Designing a minibinder against a Ruminococcus zinc finger protein

A tyrosine stood out on one of the target's helices, offering both a ring to pack against and a hydroxyl for hydrogen bonding. It belonged to a zinc finger Ogr/Delta-type domain-containing protein from Ruminococcus, and its partner was a minibinder of 94 residues. No affinity was measured here, so the structures and outcomes are all predictions.

The target sequence was: MTKQNVRCDACGCAFVPEPKTQREGEIEYSFFNCDYCGKAYIVSVTDAALRRSIRKYRSLAEKLKGKPLSEETLRDVTVLKDANTKRAAELRQMYIREE

The starting binder was: GDDDDDDDDKAYLLLLKIFLDEFILTNILKNGPFRDIKKSDIIFEVSADEDGNLIIYIYYNGSKRLKNYDILIYAIRVFARLFGFDIARIEIRQ

The two are predicted to dock like this:
Amino acid sequence: MTKQNVRCDACGCAFVPEPKTQREGEIEYSFFNCDYCGKAYIVSVTDAALRRSIRKYRSLAEKLKGKPLSEETLRDVTVLKDANTKRAAELRQMYIREE
Amino acid sequence: GDDDDDDDDKAYLLLLKIFLDEFILTNILKNGPFRDIKKSDIIFEVSADEDGNLIIYIYYNGSKRLKNYDILIYAIRVFARLFGFDIARIEIRQ
């Protein structure tokens, strides 16, 4: 992958981000840091169940290529999406401090 | 059967749009650097190229021009890749 610079919104310096994944128990953080000021850019906070559920969502979407969306499938997807969104928000609230 | 109509991938793209819209807004925009971006100021559109790779268009119509959005685009790309979405291009339109 070609290295790309991004500009930190806190210090203004350009850096090449290096994404990392770190686990603490079942919680997985994905993030990268500014090389100059250290600001953390947290991309996601997930648990194992949420990661599996998101992967199932993606697999369901892939199987629908070239096919219409049935009412029952839309209902199931909506329930799954709402649950995943709620869980993602809960995990973020628990493990990422907001100011 | 025949899916030569204009809804060939509509269900697939709709599901991906729903996923990206909800998860990106929940995880990325509530991350500190982008928390001032309102959900109502952003519209996601998702299409696929001929190889099935996703193209994400982000339409921003907030009152202030987005600056330093390279960080936002990169975070979205990392997020998508973590969950197996192959994103070929992300474009922001202001």
């Amino acid at each position: 992958m070609t290295k790309q610079n991004v500009r930190c919104d806190a210090c203004g310096c350009a850096f090449v981000p290096e994404p990392k994944t770190q686990r603490e128990g079942e919680i997985e953080y994905s993030f990268f840091n500014c090389d100059y000021c250290g600001k953390a850019y947290i991309v996601s906070v997930t648990d194992a169940a949420l990661r599996r559920s998101i992967r199932k969502y993606r697999s369901l979407a892939e199987k629908l290529k070239g096919k219409p969306l049935s009412e029952e499938t839309l209902r199931d997807v909506t329930v799954l999406k709402d649950a995943n969104t709620k869980r993602a928000a809960e995990l973020r609230q628990m493990y990422i401090r907001e100011e | 059967g025949d899916d030569d109509d204009d809804d060939d991938d509509k269900a697939y793209l709709l599901l991906l749009k729903i996923f990206l819209d909800e998860f990106i807004l929940t995880n990325i925009l509530k991350n500190g650097p982008f928390r001032d971006i309102k959900k109502s100021d952003i519209i996601f559109e998702v299409s696929a190229d001929e190889d099935g790779n996703l193209i994400i268009y982000i339409y921003y119509n907030g009152s202030k021009r987005l600056k330093n959005y390279d960080i936002l685009i990169y975070a979205i790309r990392v997020f998508a890749r973590l969950f197996g979405f192959d994103i070929a291009r992300i474009e922001i339109r202001q």

That tyrosine, Y57, met L15 and F19 on the binder's first helix. The binder's second helix laid I71, Y74 and V78 across a largely stranded patch that included target V6, F32, Y41 and V43. Each trial made a swap in the running best and was compared with it.

We began with F83Y in the second helix, and the predicted effect was neutral. The phenylalanine had rested against target T46, R51 and I54, whereas tyrosine kept only I54. Contacts shifted elsewhere too, but the added hydroxyl brought no net benefit, and F83 stayed.

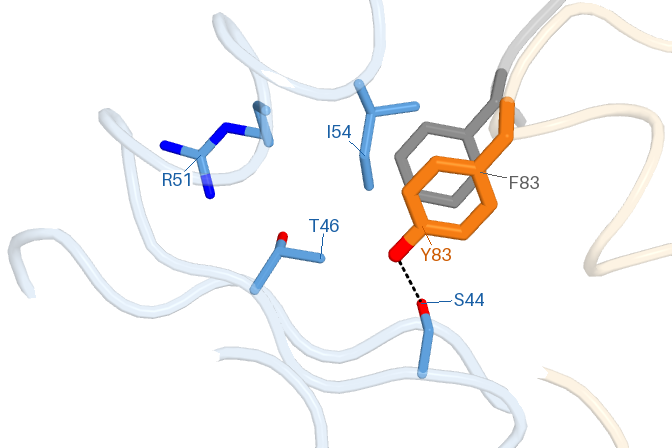
F83Y beside target S44, T46, R51 and I54, with the old side chain gray, the new one orange and target residues blue. Throughout, dashed lines are the polar contacts of just the one model drawn; a bond that most other predictions lack is treated as absent in the text.

F23Y, in the first helix, was also expected to leave affinity about where it was. The ring traded target A88 for the more polar N84, apparently an even exchange, and the starting design remained the running best.

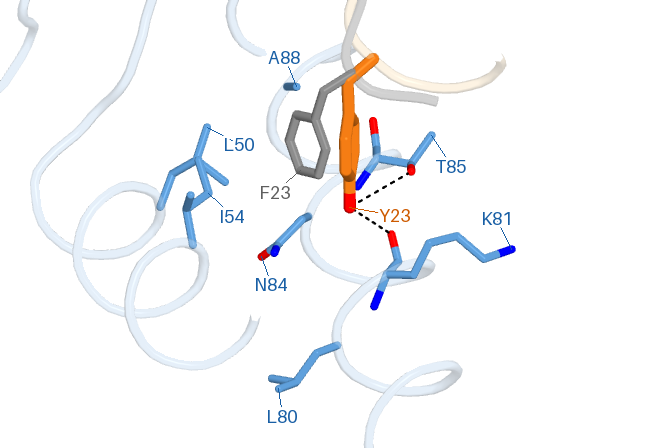
F23Y among target residues including I54, N84, T85 and A88.

Next came N27Q, a turn further along, and its predicted effect was positive. Asparagine had only grazed the target. Glutamine settled against target S44, V45, A88 and R92 and hydrogen bonded to the backbones of V45 and A88, while its own backbone bonded to R92. One extra methylene probably brought the amide within reach of both a strand and a helix. N27Q was carried forward.

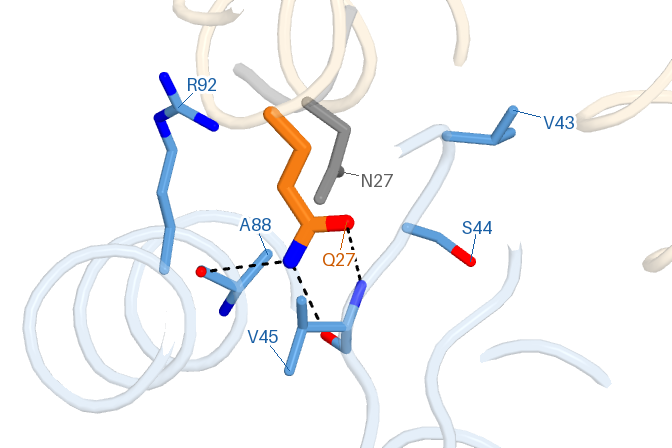
N27Q with target V43, S44, V45, A88 and R92.

At the same position, Q27K was expected to reduce affinity sharply. Lysine lost the glutamine's hydrogen bonds and made only glancing contact. Length alone was evidently insufficient: lysine cannot both donate and accept hydrogen bonds as an amide does, and its charge may have been unwelcome beside target R92. Glutamine stayed.

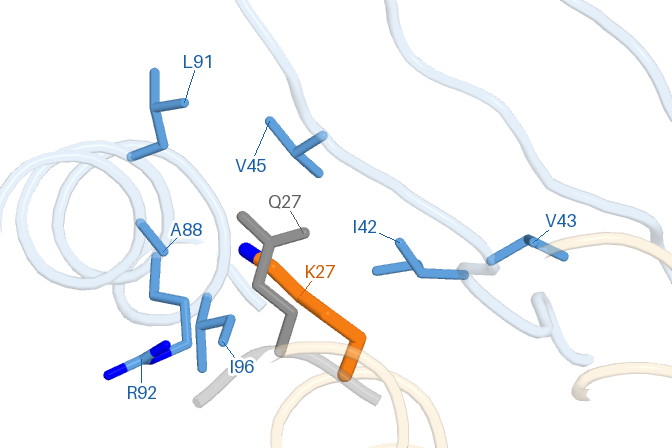
Q27K near target V43, V45, A88 and R92.

L14F, earlier in the first helix, made little predicted difference. The larger ring rested on target L69, which leucine had scarcely reached, and binder N31 gained a hydrogen bond to target R92. These added contacts did not translate into an advantage, and the swap was left behind.

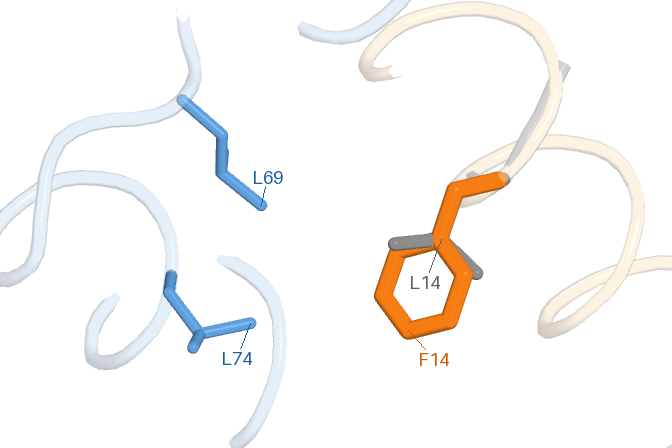
L14F beside target L69 and L74.

For I71E, in the second helix, the predicted effect was strongly negative. Isoleucine had nestled among target V6, R7, C8 and Y41. With glutamate, the binder could not be placed reliably, so there were no new contacts to read. A likely cause was the cost of burying a charge in a largely nonpolar patch.

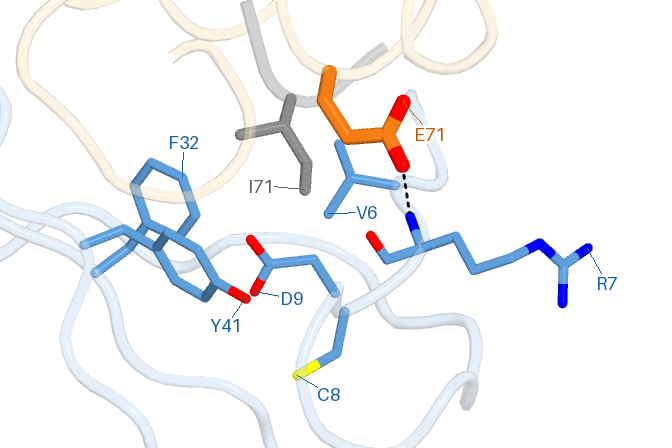
I71E with target V6, R7, C8, D9, F32 and Y41.

A75D, one turn along, was expected to reduce affinity greatly as well. Alanine had only brushed target F32 and V43, yet aspartate left the whole arrangement of the complex uncertain. There may have been neither room nor water for a carboxylate beside those hydrophobic residues. Neither acidic swap was kept.

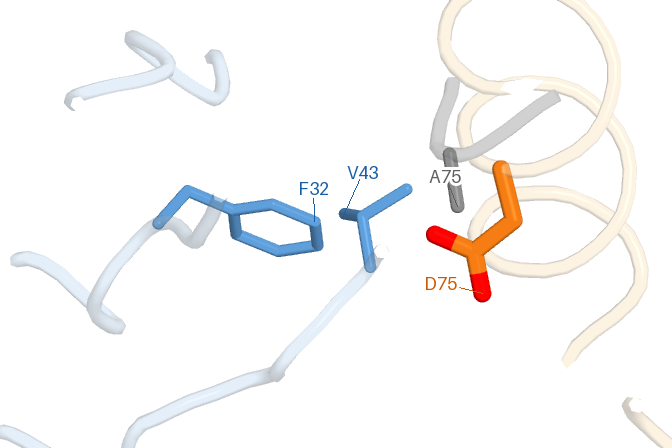
A75D facing target F32 and V43.

The trial of Y74I, in the same helix, had a negative predicted effect. Tyrosine had touched target M1, Q4, P17, P19 and F32 and hydrogen bonded to the backbone of P17. Isoleucine retained Q4, P17 and F32 without that bond, and binder Q27 lost its bond to target V45. The branched side chain may have disturbed how the binder sat, and the swap was dropped.

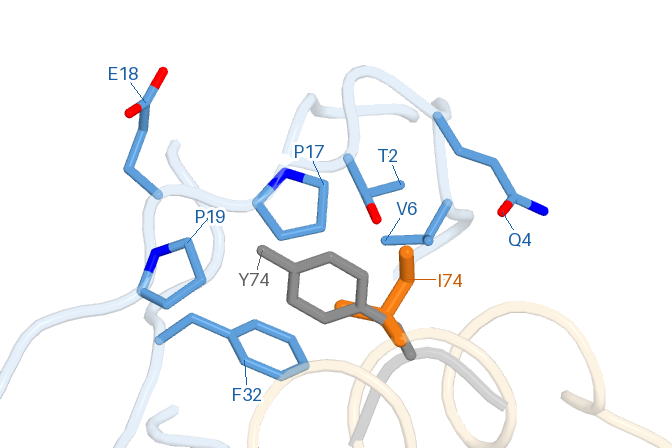
Y74I near target Q4, P17, P19 and F32.

With R81P, late in the second helix, the predicted effect was large and negative. Arginine had leaned only on target M1, but the proline variant yielded no dependable model of the complex. Proline lacks the backbone hydrogen that a helix needs, so damage to the binder's own structure seemed likelier than a vital lost contact. R81 remained.

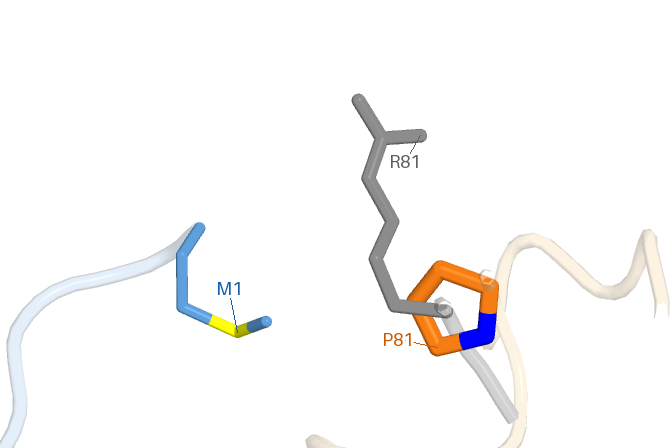
R81P beside target M1, with the variant laid onto the earlier design's pose.

Back in the first helix, F23N was expected to reduce affinity. In the running best, phenylalanine lay against target I54 and A88, while asparagine merely skimmed T85. Binder D8 and Q27 also lost hydrogen bonds to target G66 and V45, respectively. Since tyrosine had been tolerated, the position seemed to need bulk, perhaps a ring, and F23 was retained.

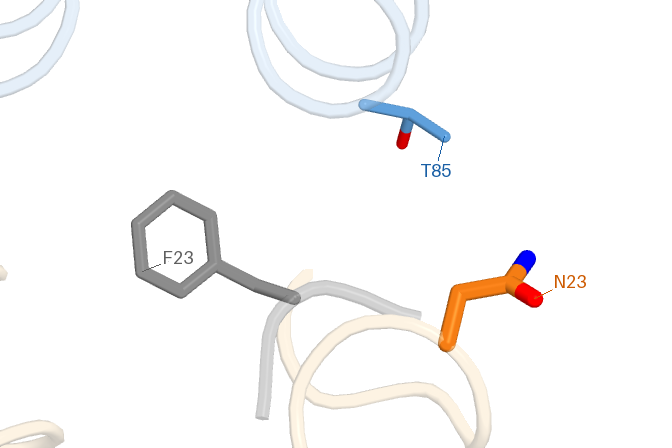
F23N near target T85, with the old binder laid onto the new pose.

Y12A, near the start of that helix, left predicted affinity essentially unchanged. Tyrosine had covered target A61, E62 and K65, and alanine gave up most of that contact. Binder L16 picked up target A61, which may have compensated. The ring looked dispensable, but the running best kept it.

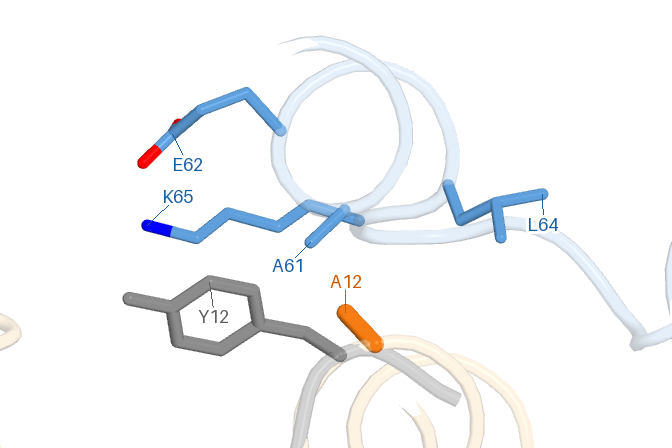
Y12A with target A61, E62, L64 and K65.

The predicted effect of Y74A, in the second helix, was likewise neutral. Of the tyrosine's partners, alanine kept only target F32, while binder F23 gained target L50 and binder I71 gained target D9. Losing the ring and its hydrogen bond therefore could not by itself explain Y74I. More plausibly, isoleucine's branching near the backbone fitted poorly where helix-friendly alanine did no harm. Y74 stayed.

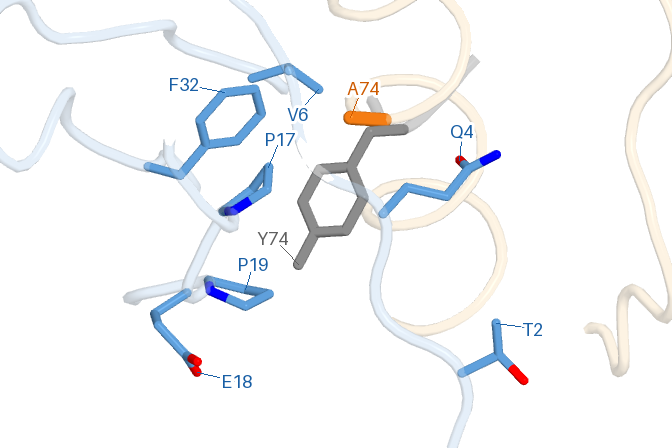
Y74A among target residues including Q4, P17, P19 and F32.

N31F, in the loop after the first helix, was expected to reduce affinity. Both side chains touched target Y41, but only asparagine hydrogen bonded to the backbone of target I42. Binder T26 also lost contact with target A89. A larger nonpolar surface apparently could not replace a well-placed amide, so N31 was kept.

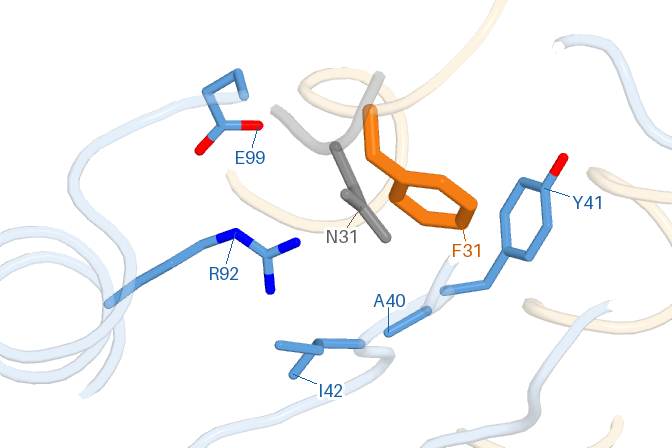
N31F beside target A40, Y41, I42 and R92.

Next door, G32S was expected to enhance affinity. Glycine had hardly reached target K39, whereas serine hydrogen bonded to both D9 and K39 of the target. A small hydroxyl can donate to an acid and accept from a lysine, which probably suited this spot and outweighed the loss of the bond from binder Q27's backbone to target R92. G32S joined N27Q in the running best.

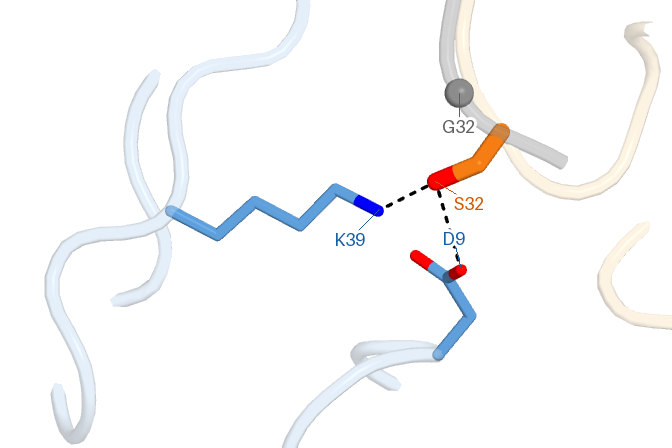
G32S with target D9 and K39.

For Y12K, in the first helix, the predicted effect was strongly negative. Tyrosine had lain along target A61, E62 and K65 and hydrogen bonded to E62, but lysine found no lasting partner. Binder F19 also lost target I54, and binder N68 lost target R7 and D9. Alanine had been tolerated, albeit before G32S, so the lysine itself was the likelier problem, perhaps through repulsion from target K65. The swap was discarded.

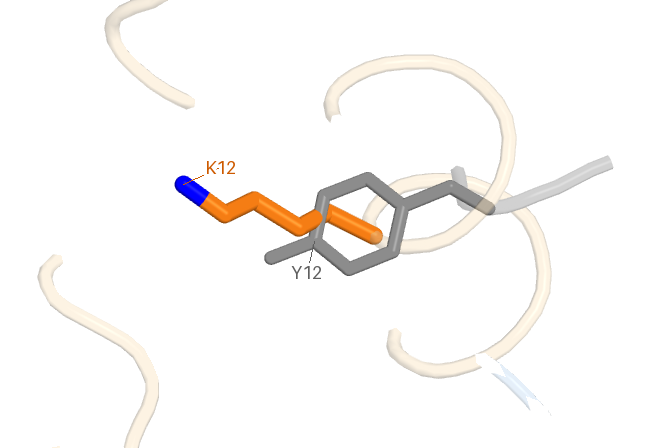
Y12K, with the old binder laid onto the new pose and no target residue near enough to draw.

L15V, a turn away, was expected neither to enhance nor to reduce affinity appreciably. Valine preserved the leucine's contacts with target Y57, A61, L64 and V77, along with the hydrogen bond from its backbone to Y57. The pocket seemed to accept a smaller hydrophobic residue, and the running best stood.

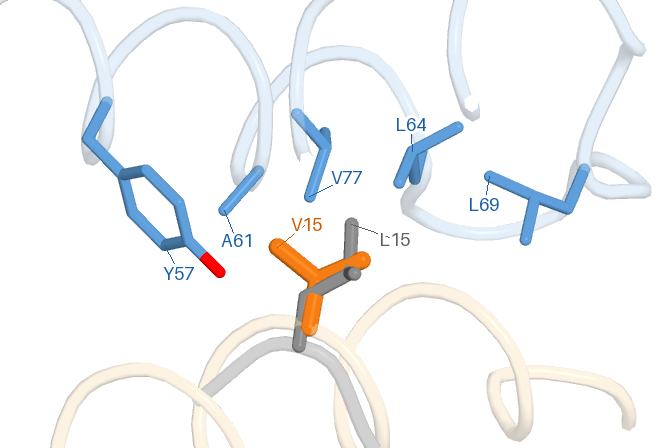
L15V among target Y57, A61, L64, L69 and V77.

The best design overall was thus N27Q/G32S. Together, the swaps were expected to enhance affinity greatly over the start, and the interface was modelled with confidence.

Its sequence was: GDDDDDDDDKAYLLLLKIFLDEFILTQILKNSPFRDIKKSDIIFEVSADEDGNLIIYIYYNGSKRLKNYDILIYAIRVFARLFGFDIARIEIRQ

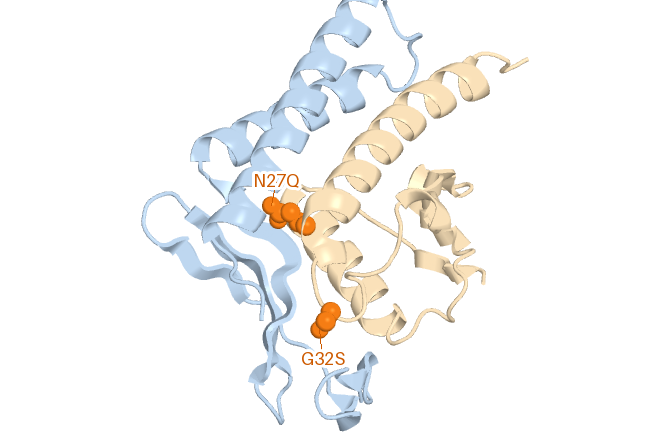
The whole final complex, with the target pale blue, the binder pale orange and the side chains of N27Q/G32S as orange spheres.

So what did this target want from a binder? The predictions favored neutral polar side chains of suitable reach where the first helix ran into the loop: glutamine at 27 for the backbones of target V45 and A88, asparagine at 31 for the backbone of target I42, and serine at 32 for target D9 and K39. Around these, they favored an aromatic ring at binder position 23, leucine or valine at 15 against target Y57, and nonpolar residues such as isoleucine at 71 and alanine at 75 against the target's strands.

The binder's tyrosines at 12 and 74 could each give way to alanine, and extra bulk at 14 or a hydroxyl at 23 or 83 brought no predicted gain. The predictions argued against acids at 71 or 75, lysine at 12 or 27 and proline at 81, and less strongly against isoleucine at 74, asparagine at 23 and phenylalanine at 31.